# Substitutions in a minibinder against SecB

The target was protein-export protein SecB 2.

Target sequence: MPDENKQPLFQIQRVYLKGLSLEQPNSPAIFLEEQSPTLEVAVSTIAEQQADGIFESTVTVSVTAKIRDKVAFLVEAKQSGIFEIRHLPAEQLNPALGIGCPTILYPYLRANIADAITRAGFPPVHLSEINFQAFYLQQQKNKMATQPGQTAEEPAMALEQE

Starting binder sequence: NNKSNRKRRFVMLIVIIYKDGEMVVTLSKMFETEEGGEEEIRRQIEELKEEARKKVKELEARQ

Modelled complex:
């Protein structure tokens, strides 16, 4: 239990790009295509305790862009941070890890993804903002109701559109 | 207690498919795994991607 005289601590220790990959299997011919690509975006968040009060949070995004059946590009970026989290009520730790940390990291990740796509010779893709709280709360609801890990279709308002 | 030292990991997965700049499918899943569960995470992401692709085909078939 935390000392009753200590205030909650949530502190960013370090932010770093943990991984970045870019593939273009169909260049240069793909640049002649005029049709806009279909984007498949996968996002994962992982939080792992490294030591007492020290957590690594990682948000990973992969973007696969296809024009018809041809891949234009594949980009994956892993954005990590080291967070010191102490003296929180026990029920607030998981929300801090599942909502707070990813929310802080995601803007860095968005920038890294857009930059990589631009460097690949394509128009930048600016990922939509993600409401991590909405995804977290929906999954908590599913976990309490029926079966943990069940796939949920999220309402559109969990993602902000531009 | 000194036996189960394996760290548990909380994982949230989200797959989004965009067509013509619009989000057409969003799926998500949250689960726990033990340290060293990278293969399980990869498997779950691929499964979720396939489910999202199937959903897109179903929506297109309604036209």
């Amino acid at each position: 239990m935390p000392d009753e005289n200590k205030q909650p601590l949530f502190q960013i220790q370090r932010v770093y790009l943990k991984g970045l990959s870019l593939e273009q299997p169909n260049s240069p011919a793909i640049f002649l295509e005029e049709q806009s690509p279909t984007l498949e975006v996968a996002v994962s968040t992982i939080a792992e305790q490294q030591a007492d009060g020290i957590f690594e949070s990682t948000v990973t995004v992969s973007v696969t862009a296809k024009i018809r059946d041809k891949v234009a590009f594949l980009v994956e970026a892993k954005q990590s941070g080291i967070f010191e989290i102490r003296h929180l009520p026990a029920e607030q730790l998981n929300p801090a890890l599942g909502i707070g940390c990813p929310t802080i990291l995601y803007p860095y990740l968005r920038a890294n993804i857009a930059d990589a796509i631009t460097r690949a010779g394509f128009p930048p893709v600016h990922l939509s903002e993600i409401n991590f709280q909405a995804f977290y709360l929906q999954q908590q609801k599913n976990k309490m109701a029926t079966q943990p890990g069940q796939t949920a279709e999220e309402p559109a308002m969990a993602l902000e559109q531009e | 207690n000194n036996k189960s030292n394996r760290k548990r990991r909380f994982v949230m997965l989200i797959v989004i498919i965009y067509k013509d700049g619009e989000m057409v499918v969003t799926l998500s899943k949250m689960f726990e795994t033990e340290e060293g569960g990278e293969e399980e995470i990869r498997r779950q992401i691929e499964e979720l991607k396939e489910e999202a692709r199937k959903k897109v085909k179903e929506l297109e078939a309604r036209q």

All structures and outcomes described here were predicted by a model, and none was measured experimentally.

## Trial 1. K7R

Binder Lys7, in a loop, lay at the fringe of target Glu48, Gln49 and Gln50. With arginine in its place, the variant ranked level with the starting design, which remained the incumbent. Arg7 kept the positive charge and only grazed target Gln49 and Gln50.

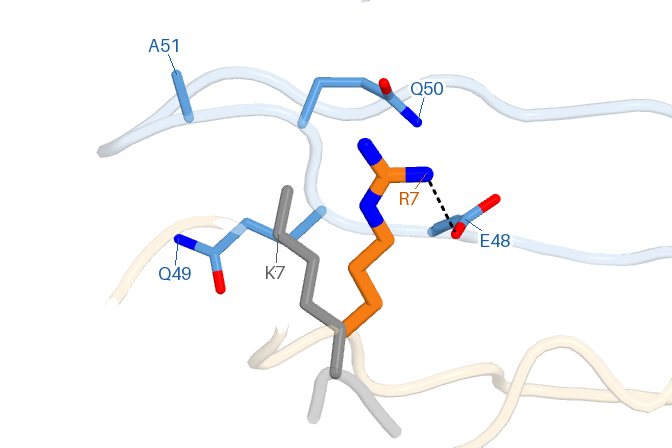
K7R, with the old side chain in gray, the new one in orange and target Glu48, Gln49, Gln50 and Ala51 in blue. Only one of the repeated predictions is pictured each time, with dashes for its possible hydrogen bonds; a bond that most other predictions lack is treated as absent in the text.

## Trial 2. M23P

Proline replaced Met23, which extended from the binder's second strand to target Leu159. Predicted affinity increased, and the variant became the incumbent. Pro23 rested against target Ala156. Binder Met12 also reached target Tyr136, while binder Met30 lost a backbone hydrogen bond to target Gly149. Proline's restricted backbone may have favored a useful local shape, although the contacts offered no clear explanation.

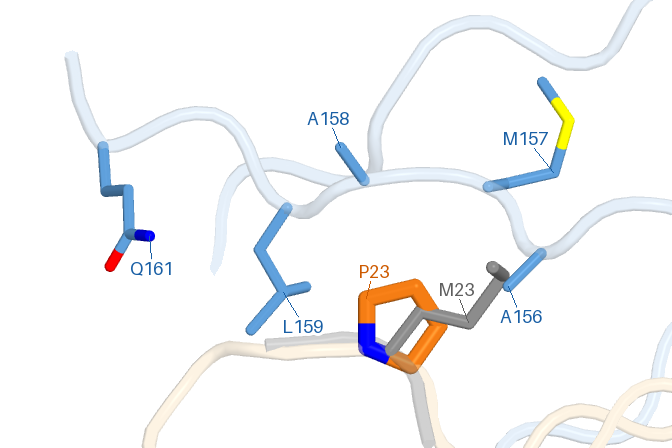
M23P beside target Ala156, Met157, Ala158 and Leu159.

## Trial 3. K7R

K7R was made in the new incumbent, where binder Lys7 only brushed target Glu48. Computed binding was essentially unchanged, and lysine was retained. Arg7 stayed peripheral to target Glu48 and Gln49, and an added contact between binder Lys49 and target Glu40 brought no evident benefit.

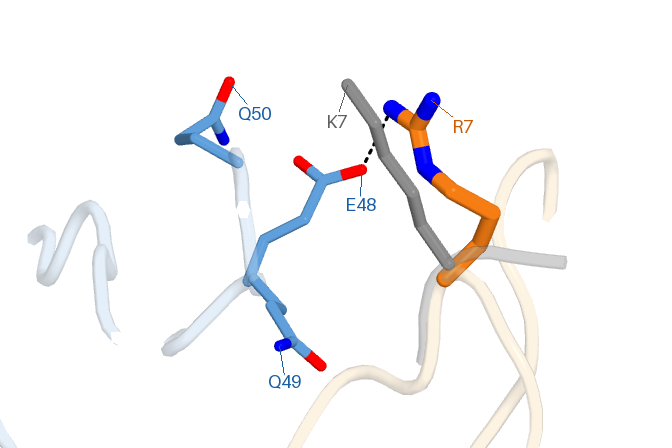
K7R near target Glu48, Gln49 and Gln50.

## Trial 4. E22Q

Binder Glu22, on the second strand and without a lasting target contact, was exchanged for neutral glutamine. The variant scored alongside the incumbent and was set aside. Gln22 likewise found no partner, suggesting that this charge mattered little to the interface.

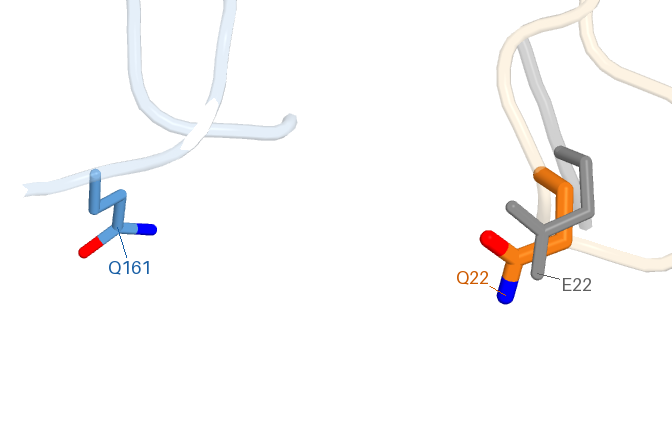
E22Q shown with target Gln161.

## Trial 5. M12F

Phenylalanine replaced Met12 of the binder's first strand, which paired with the backbone of target Thr45 and lay against target Phe135 and Tyr136. The variant ranked lower, so methionine stayed. Phe12 preserved the backbone bond and contacted target Thr45, Phe132 and Phe135, but no longer Tyr136. A flexible methionine probably fitted this aromatic surface more easily than a rigid ring did.

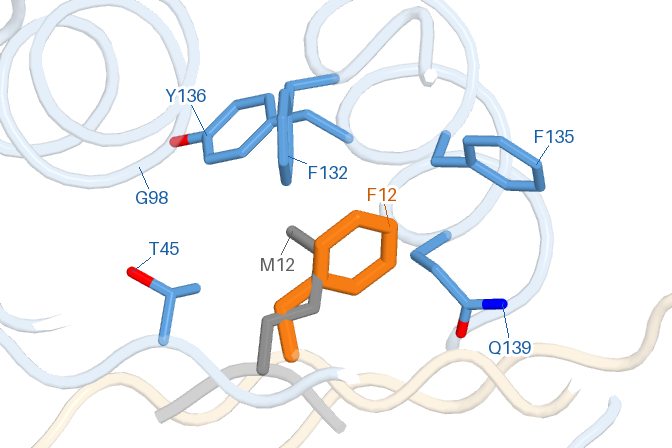
M12F among target Thr45, Phe132, Phe135 and Tyr136.

## Trial 6. R9S/K19S

Serine replaced two basic residues of the binder's first strand. Arg9 had contacted target Ile46 and formed a salt bridge with target Glu48, while Lys19 had leaned on target Thr38. Predicted affinity held steady, and neither substitution was kept. Ser9 still met Ile46 but lacked the salt bridge, and Ser19 had no persistent partner. The lost interactions were apparently dispensable, or were offset by a new contact between binder Ile45 and target Ala42.

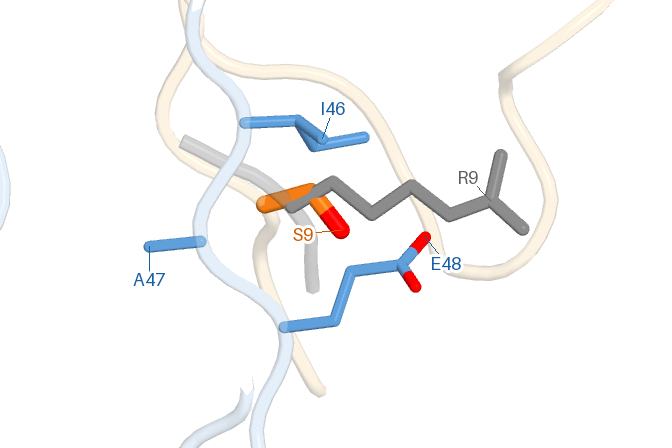
R9S beside target Ile46, Ala47 and Glu48.

## Trial 7. F10P

Binder Phe10, on the first strand, was changed to proline. It had shared a backbone hydrogen bond with target Ala47 and rested against target Gly98 and Tyr136. Computed binding went up by a large margin, making this variant the incumbent. Pro10 only skimmed target Thr45 and Ile46, the bond to Ala47 was gone, and binder Met12 traded target Tyr136 for Gln139. These contacts did not account for the gain. Proline, which has no backbone NH to donate, may have set a more favorable shape at this end of the strand, or removing the bulky ring may have relieved crowding.

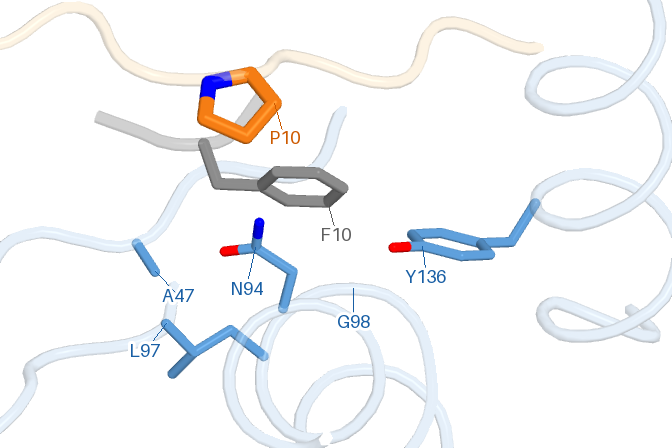
F10P with target Ala47, Asn94, Leu97, Gly98 and Tyr136.

## Trial 8. S28P

Proline was substituted for binder Ser28, a second-strand residue that touched target Phe135 and hydrogen-bonded to target Gln139 and the Ala152 backbone. The variant ranked about equal to the incumbent and was not carried forward. Pro28 retained only the Phe135 contact, and binder Thr26 parted from target Glu154. New nonpolar contacts, including those of binder Ile14 with target Ile130 and Phe132, may have compensated.

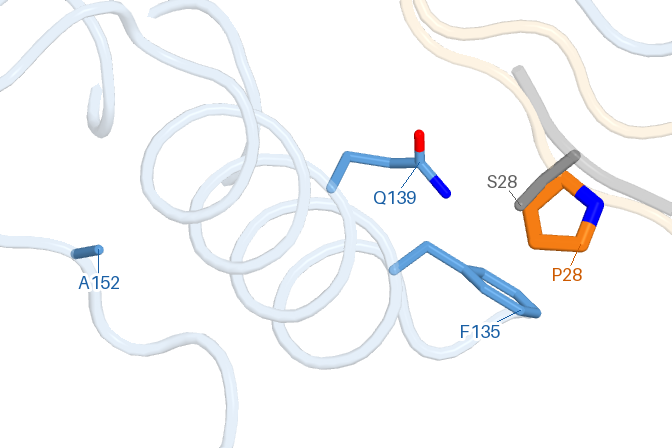
S28P near target Phe135, Gln139 and Ala152.

## Trial 9. K7R

Arginine was again placed at binder position 7, where lysine now hydrogen-bonded to target Gln49. Predicted affinity showed no appreciable change, and the incumbent stood. Arg7 lay against Gln49 without the hydrogen bond, apparently an even exchange.

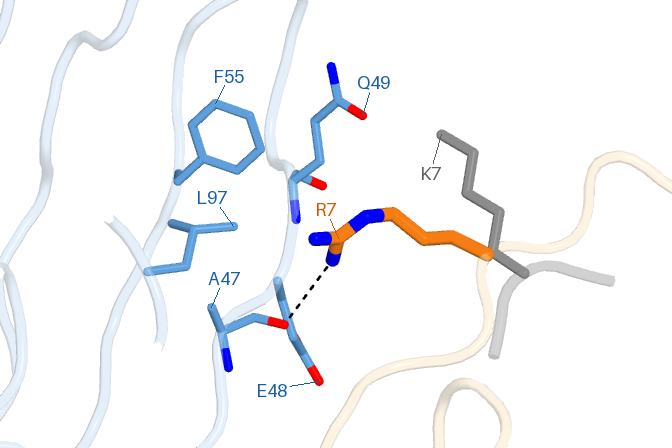
K7R with target Ala47, Glu48, Gln49, Phe55 and Leu97.

## Trial 10. V24Y/L27Y

Tyrosines were introduced on the binder's second strand at Val24, which had no sustained target contact, and Leu27, which met target Thr151 and Glu153. The pair scored on a par with the incumbent and was not adopted. Tyr24 remained unengaged, Tyr27 contacted target Ala156, and binder Thr26 lost its backbone bond to target Glu154. The larger rings seemed to rearrange contacts with the target's C-terminal stretch without net benefit.

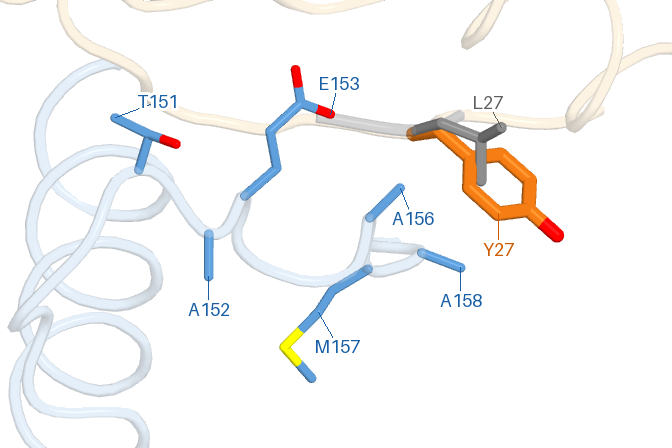
L27Y beside target Thr151, Glu153 and Ala156.

## Trial 11. R9K/R53M

Binder Arg9, which contacted target Ile46 and was salt-bridged to target Glu48, became lysine. Arg53 of the binder helix, paired with target Glu40 but close to the positive target Lys66, became methionine. Computed binding stayed about the same, leaving the incumbent in place. Lys9 reproduced the arginine's interactions, and Met53 rested against Glu40. At position 53, losing an attraction and a repulsion together may have had little net effect.

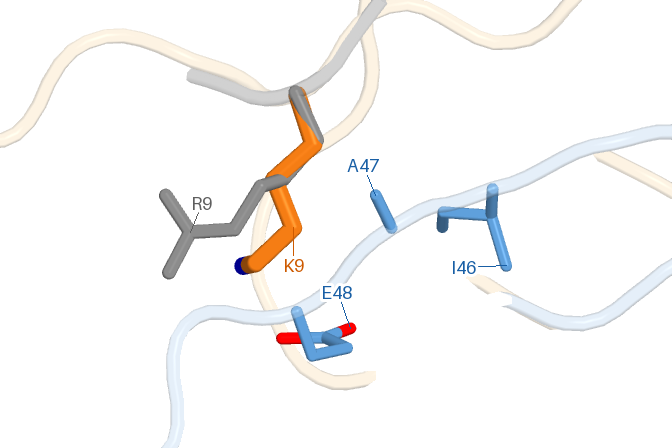
R9K next to target Ile46, Ala47 and Glu48.

## Trial 12. R9L/T33V

Leucine replaced binder Arg9, the partner of target Ile46 and Glu48, and valine replaced binder Thr33, which grazed Ile46 from the second strand. This variant scored above the incumbent and succeeded it. Leu9 lay against Ile46 with no salt bridge, while Val33 remained at the edge of that residue. Binder Lys55 also lost its salt bridge to target Glu153. More hydrophobic surroundings for Ile46 plausibly helped, as might valine's preference for strands, but neither substitution could be credited alone.

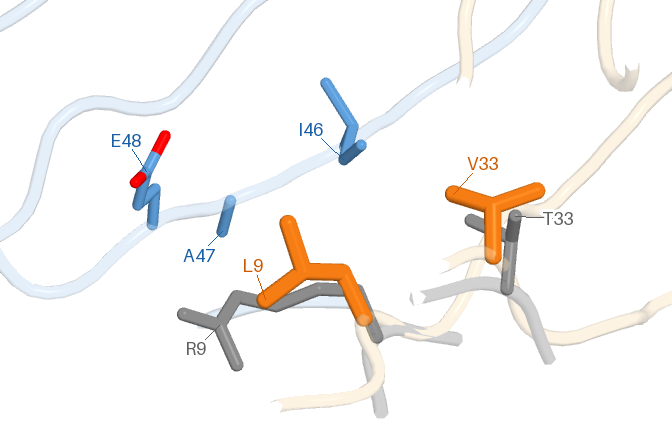
R9L/T33V with target Ile46, Ala47 and Glu48.

## Trial 13. L9V

Binder Leu9, in contact with target Ile46, was shortened to valine. The two designs ranked about equally, and leucine was kept. Val9 still reached Ile46, suggesting that either aliphatic side chain could serve there.

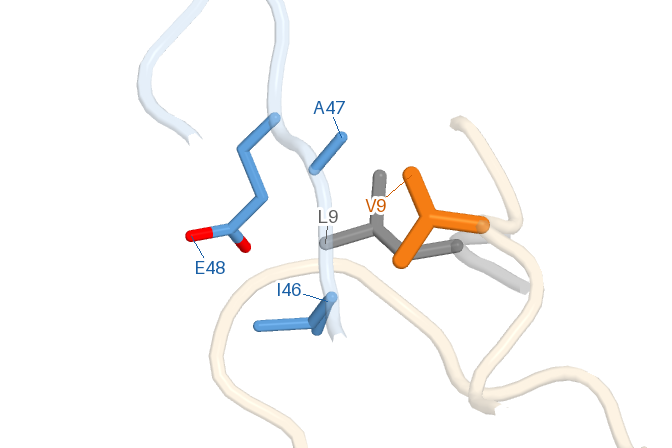
L9V beside target Ile46, Ala47 and Glu48.

## Trial 14. M30I/I45V

Isoleucine replaced binder Met30, a second-strand residue that lay against target Tyr136 and Gln139 and bonded to the latter through its backbone. Valine replaced Ile45 of the binder helix, which just reached target Ala42. Predicted affinity was little altered, and both substitutions were dropped. Ile30 touched Gln139 but lost the hydrogen bond and the Tyr136 contact, while Val45 stayed marginal. A new hydrogen bond between binder Ser28 and target Glu154 may have offset the losses.

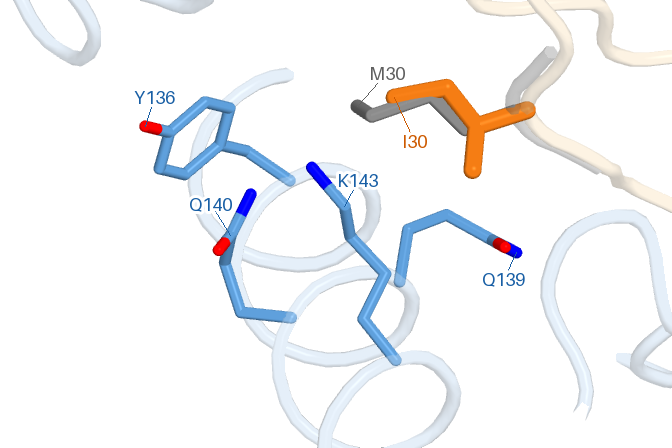
M30I near target Tyr136, Gln139, Gln140 and Lys143.

## Trial 15. K7R/E47K

Binder Lys7, now only brushing target Gln49, became arginine, and Glu47 of the binder helix, which lacked a regular target partner, became lysine. The variant scored level with the incumbent, which was retained. Arg7 hydrogen-bonded to the Gln49 backbone without evident benefit. Binder Lys47 remained unengaged, which probably explained why the charge reversal was tolerated.

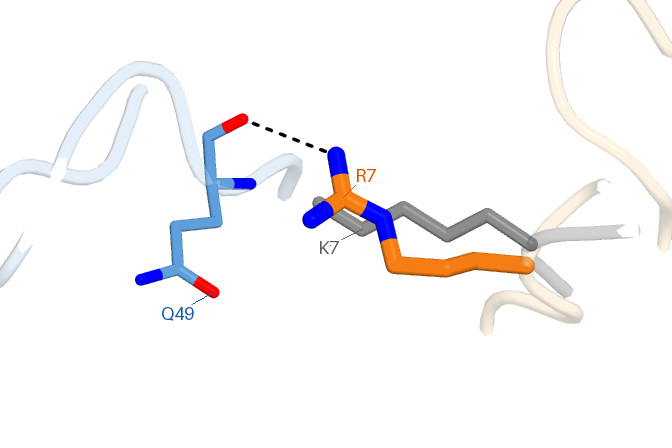
K7R shown with target Gln49.

## Trial 16. L13N/I14V

On the binder's first strand, Leu13 became asparagine and Ile14 became valine. Leu13 had lightly touched target Ala42, Val43 and Ser44, while Ile14 had paired with the Val43 backbone and contacted target Phe135. Computed binding went down, and the incumbent stood. Asn13 hydrogen-bonded to Ser44 and Val14 kept the isoleucine's partners, but binder Leu9 left target Ile46 and binder Glu38 lost its salt bridge to target Lys78. Asparagine's low strand propensity or valine's smaller surface may have weakened the predicted interface; the trial did not separate them.

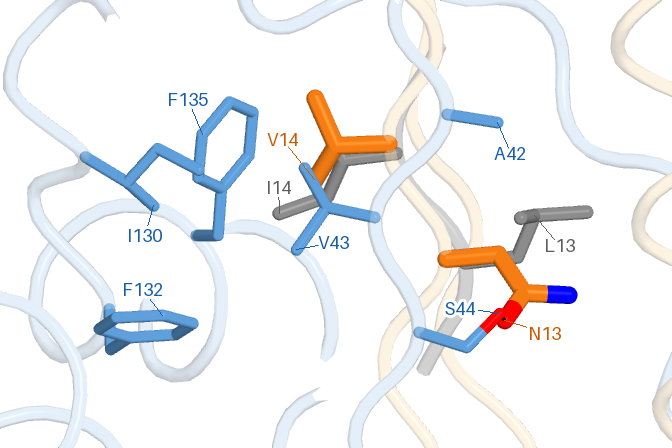
L13N/I14V among target Ala42, Val43, Ser44 and Phe135.

## Trial 17. I17K

Lysine replaced binder Ile17, a first-strand residue in glancing contact with target Thr38, Leu39 and Glu40. Predicted affinity decreased, so isoleucine was retained. Lys17 formed a salt bridge with Glu40, but binder Leu9, Lys19 and Glu38 lost their respective interactions with target Ile46, Thr38 and Lys78. Because Glu40 already paired with binder Arg53 in the incumbent, another positive charge may have added little, whereas losing a β-branched residue may have unsettled the strand.

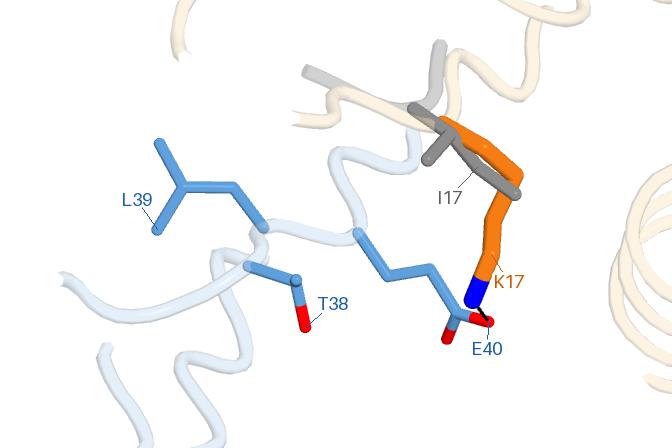
I17K beside target Thr38, Leu39 and Glu40.

## Trial 18. Y18L

Binder Tyr18, on the first strand, was changed to leucine. It had paired with the backbone of target Leu39, lain against target Leu39 and Val41, and hydrogen-bonded to target Ser128. The variant ranked with the incumbent and was not kept. Leu18 preserved the interactions with Leu39 but not the others, and binder Lys55 regained its salt bridge to target Glu153. Backbone pairing and a nonpolar side chain appeared sufficient here.

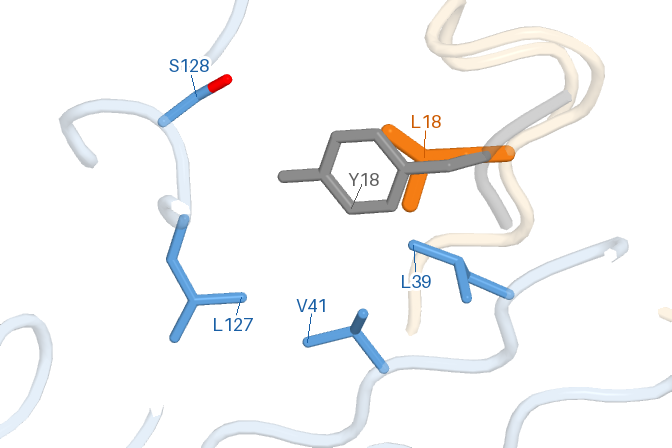
Y18L with target Leu39, Val41, Leu127 and Ser128.

## Trial 19. K55E

Lys55 of the binder helix, which had no stable target contact in the incumbent, was changed to glutamate. Computed binding was essentially unaffected, and lysine stayed. Glu55 also made no lasting contact, consistent with a position peripheral to the interface.

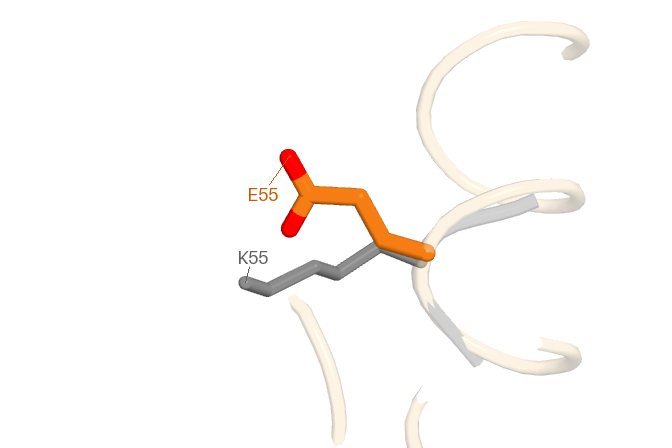
K55E, with no target residue near enough to be drawn.

## Final design and the target's preferences

The best design came from trial 12 and carried R9L/F10P/M23P/T33V. It ranked far higher than the starting design, and its interface was predicted with confidence.

Final binder sequence: NNKSNRKRLPVMLIVIIYKDGEPVVTLSKMFEVEEGGEEEIRRQIEELKEEARKKVKELEARQ

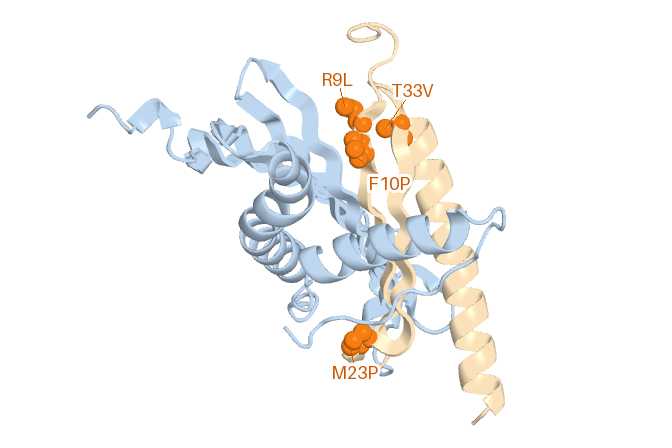
The final complex, with the target in pale blue, the binder in pale orange and the side chains that differ from the start as orange spheres.

The predictions favored a binder strand running along the target's own, with binder Met12, Ile14, Ile16 and Tyr18 bonded backbone to backbone with target Thr45, Val43, Val41 and Leu39. Binder Met12, Ile14, Thr26 and Ser28 gathered around Phe135 of the target helix, while binder Ser28 and Met30 hydrogen-bonded to target Gln139. Salt bridges joined binder Glu38 and Arg53 to target Lys78 and Glu40.

Within the binder, the predictions favored flexible methionine at position 12, strand-forming hydrophobic residues across 13, 14 and 17, and either tyrosine or leucine at 18. Proline gave the largest gain at 10 and also helped at 23, but was neutral at 28. Near target Ile46, leucine or valine at binder position 9, together with valine at 33, was preferred to the original polar pair.

The substitutions to avoid were phenylalanine at 12, the L13N/I14V pair and lysine at 17, although each created a new contact. Charge changes at binder positions 22, 47 and 55, like arginine at 7, made little difference. Overall, the predictions favored a suitable backbone shape and nonpolar fit over additional hydrogen bonds or salt bridges.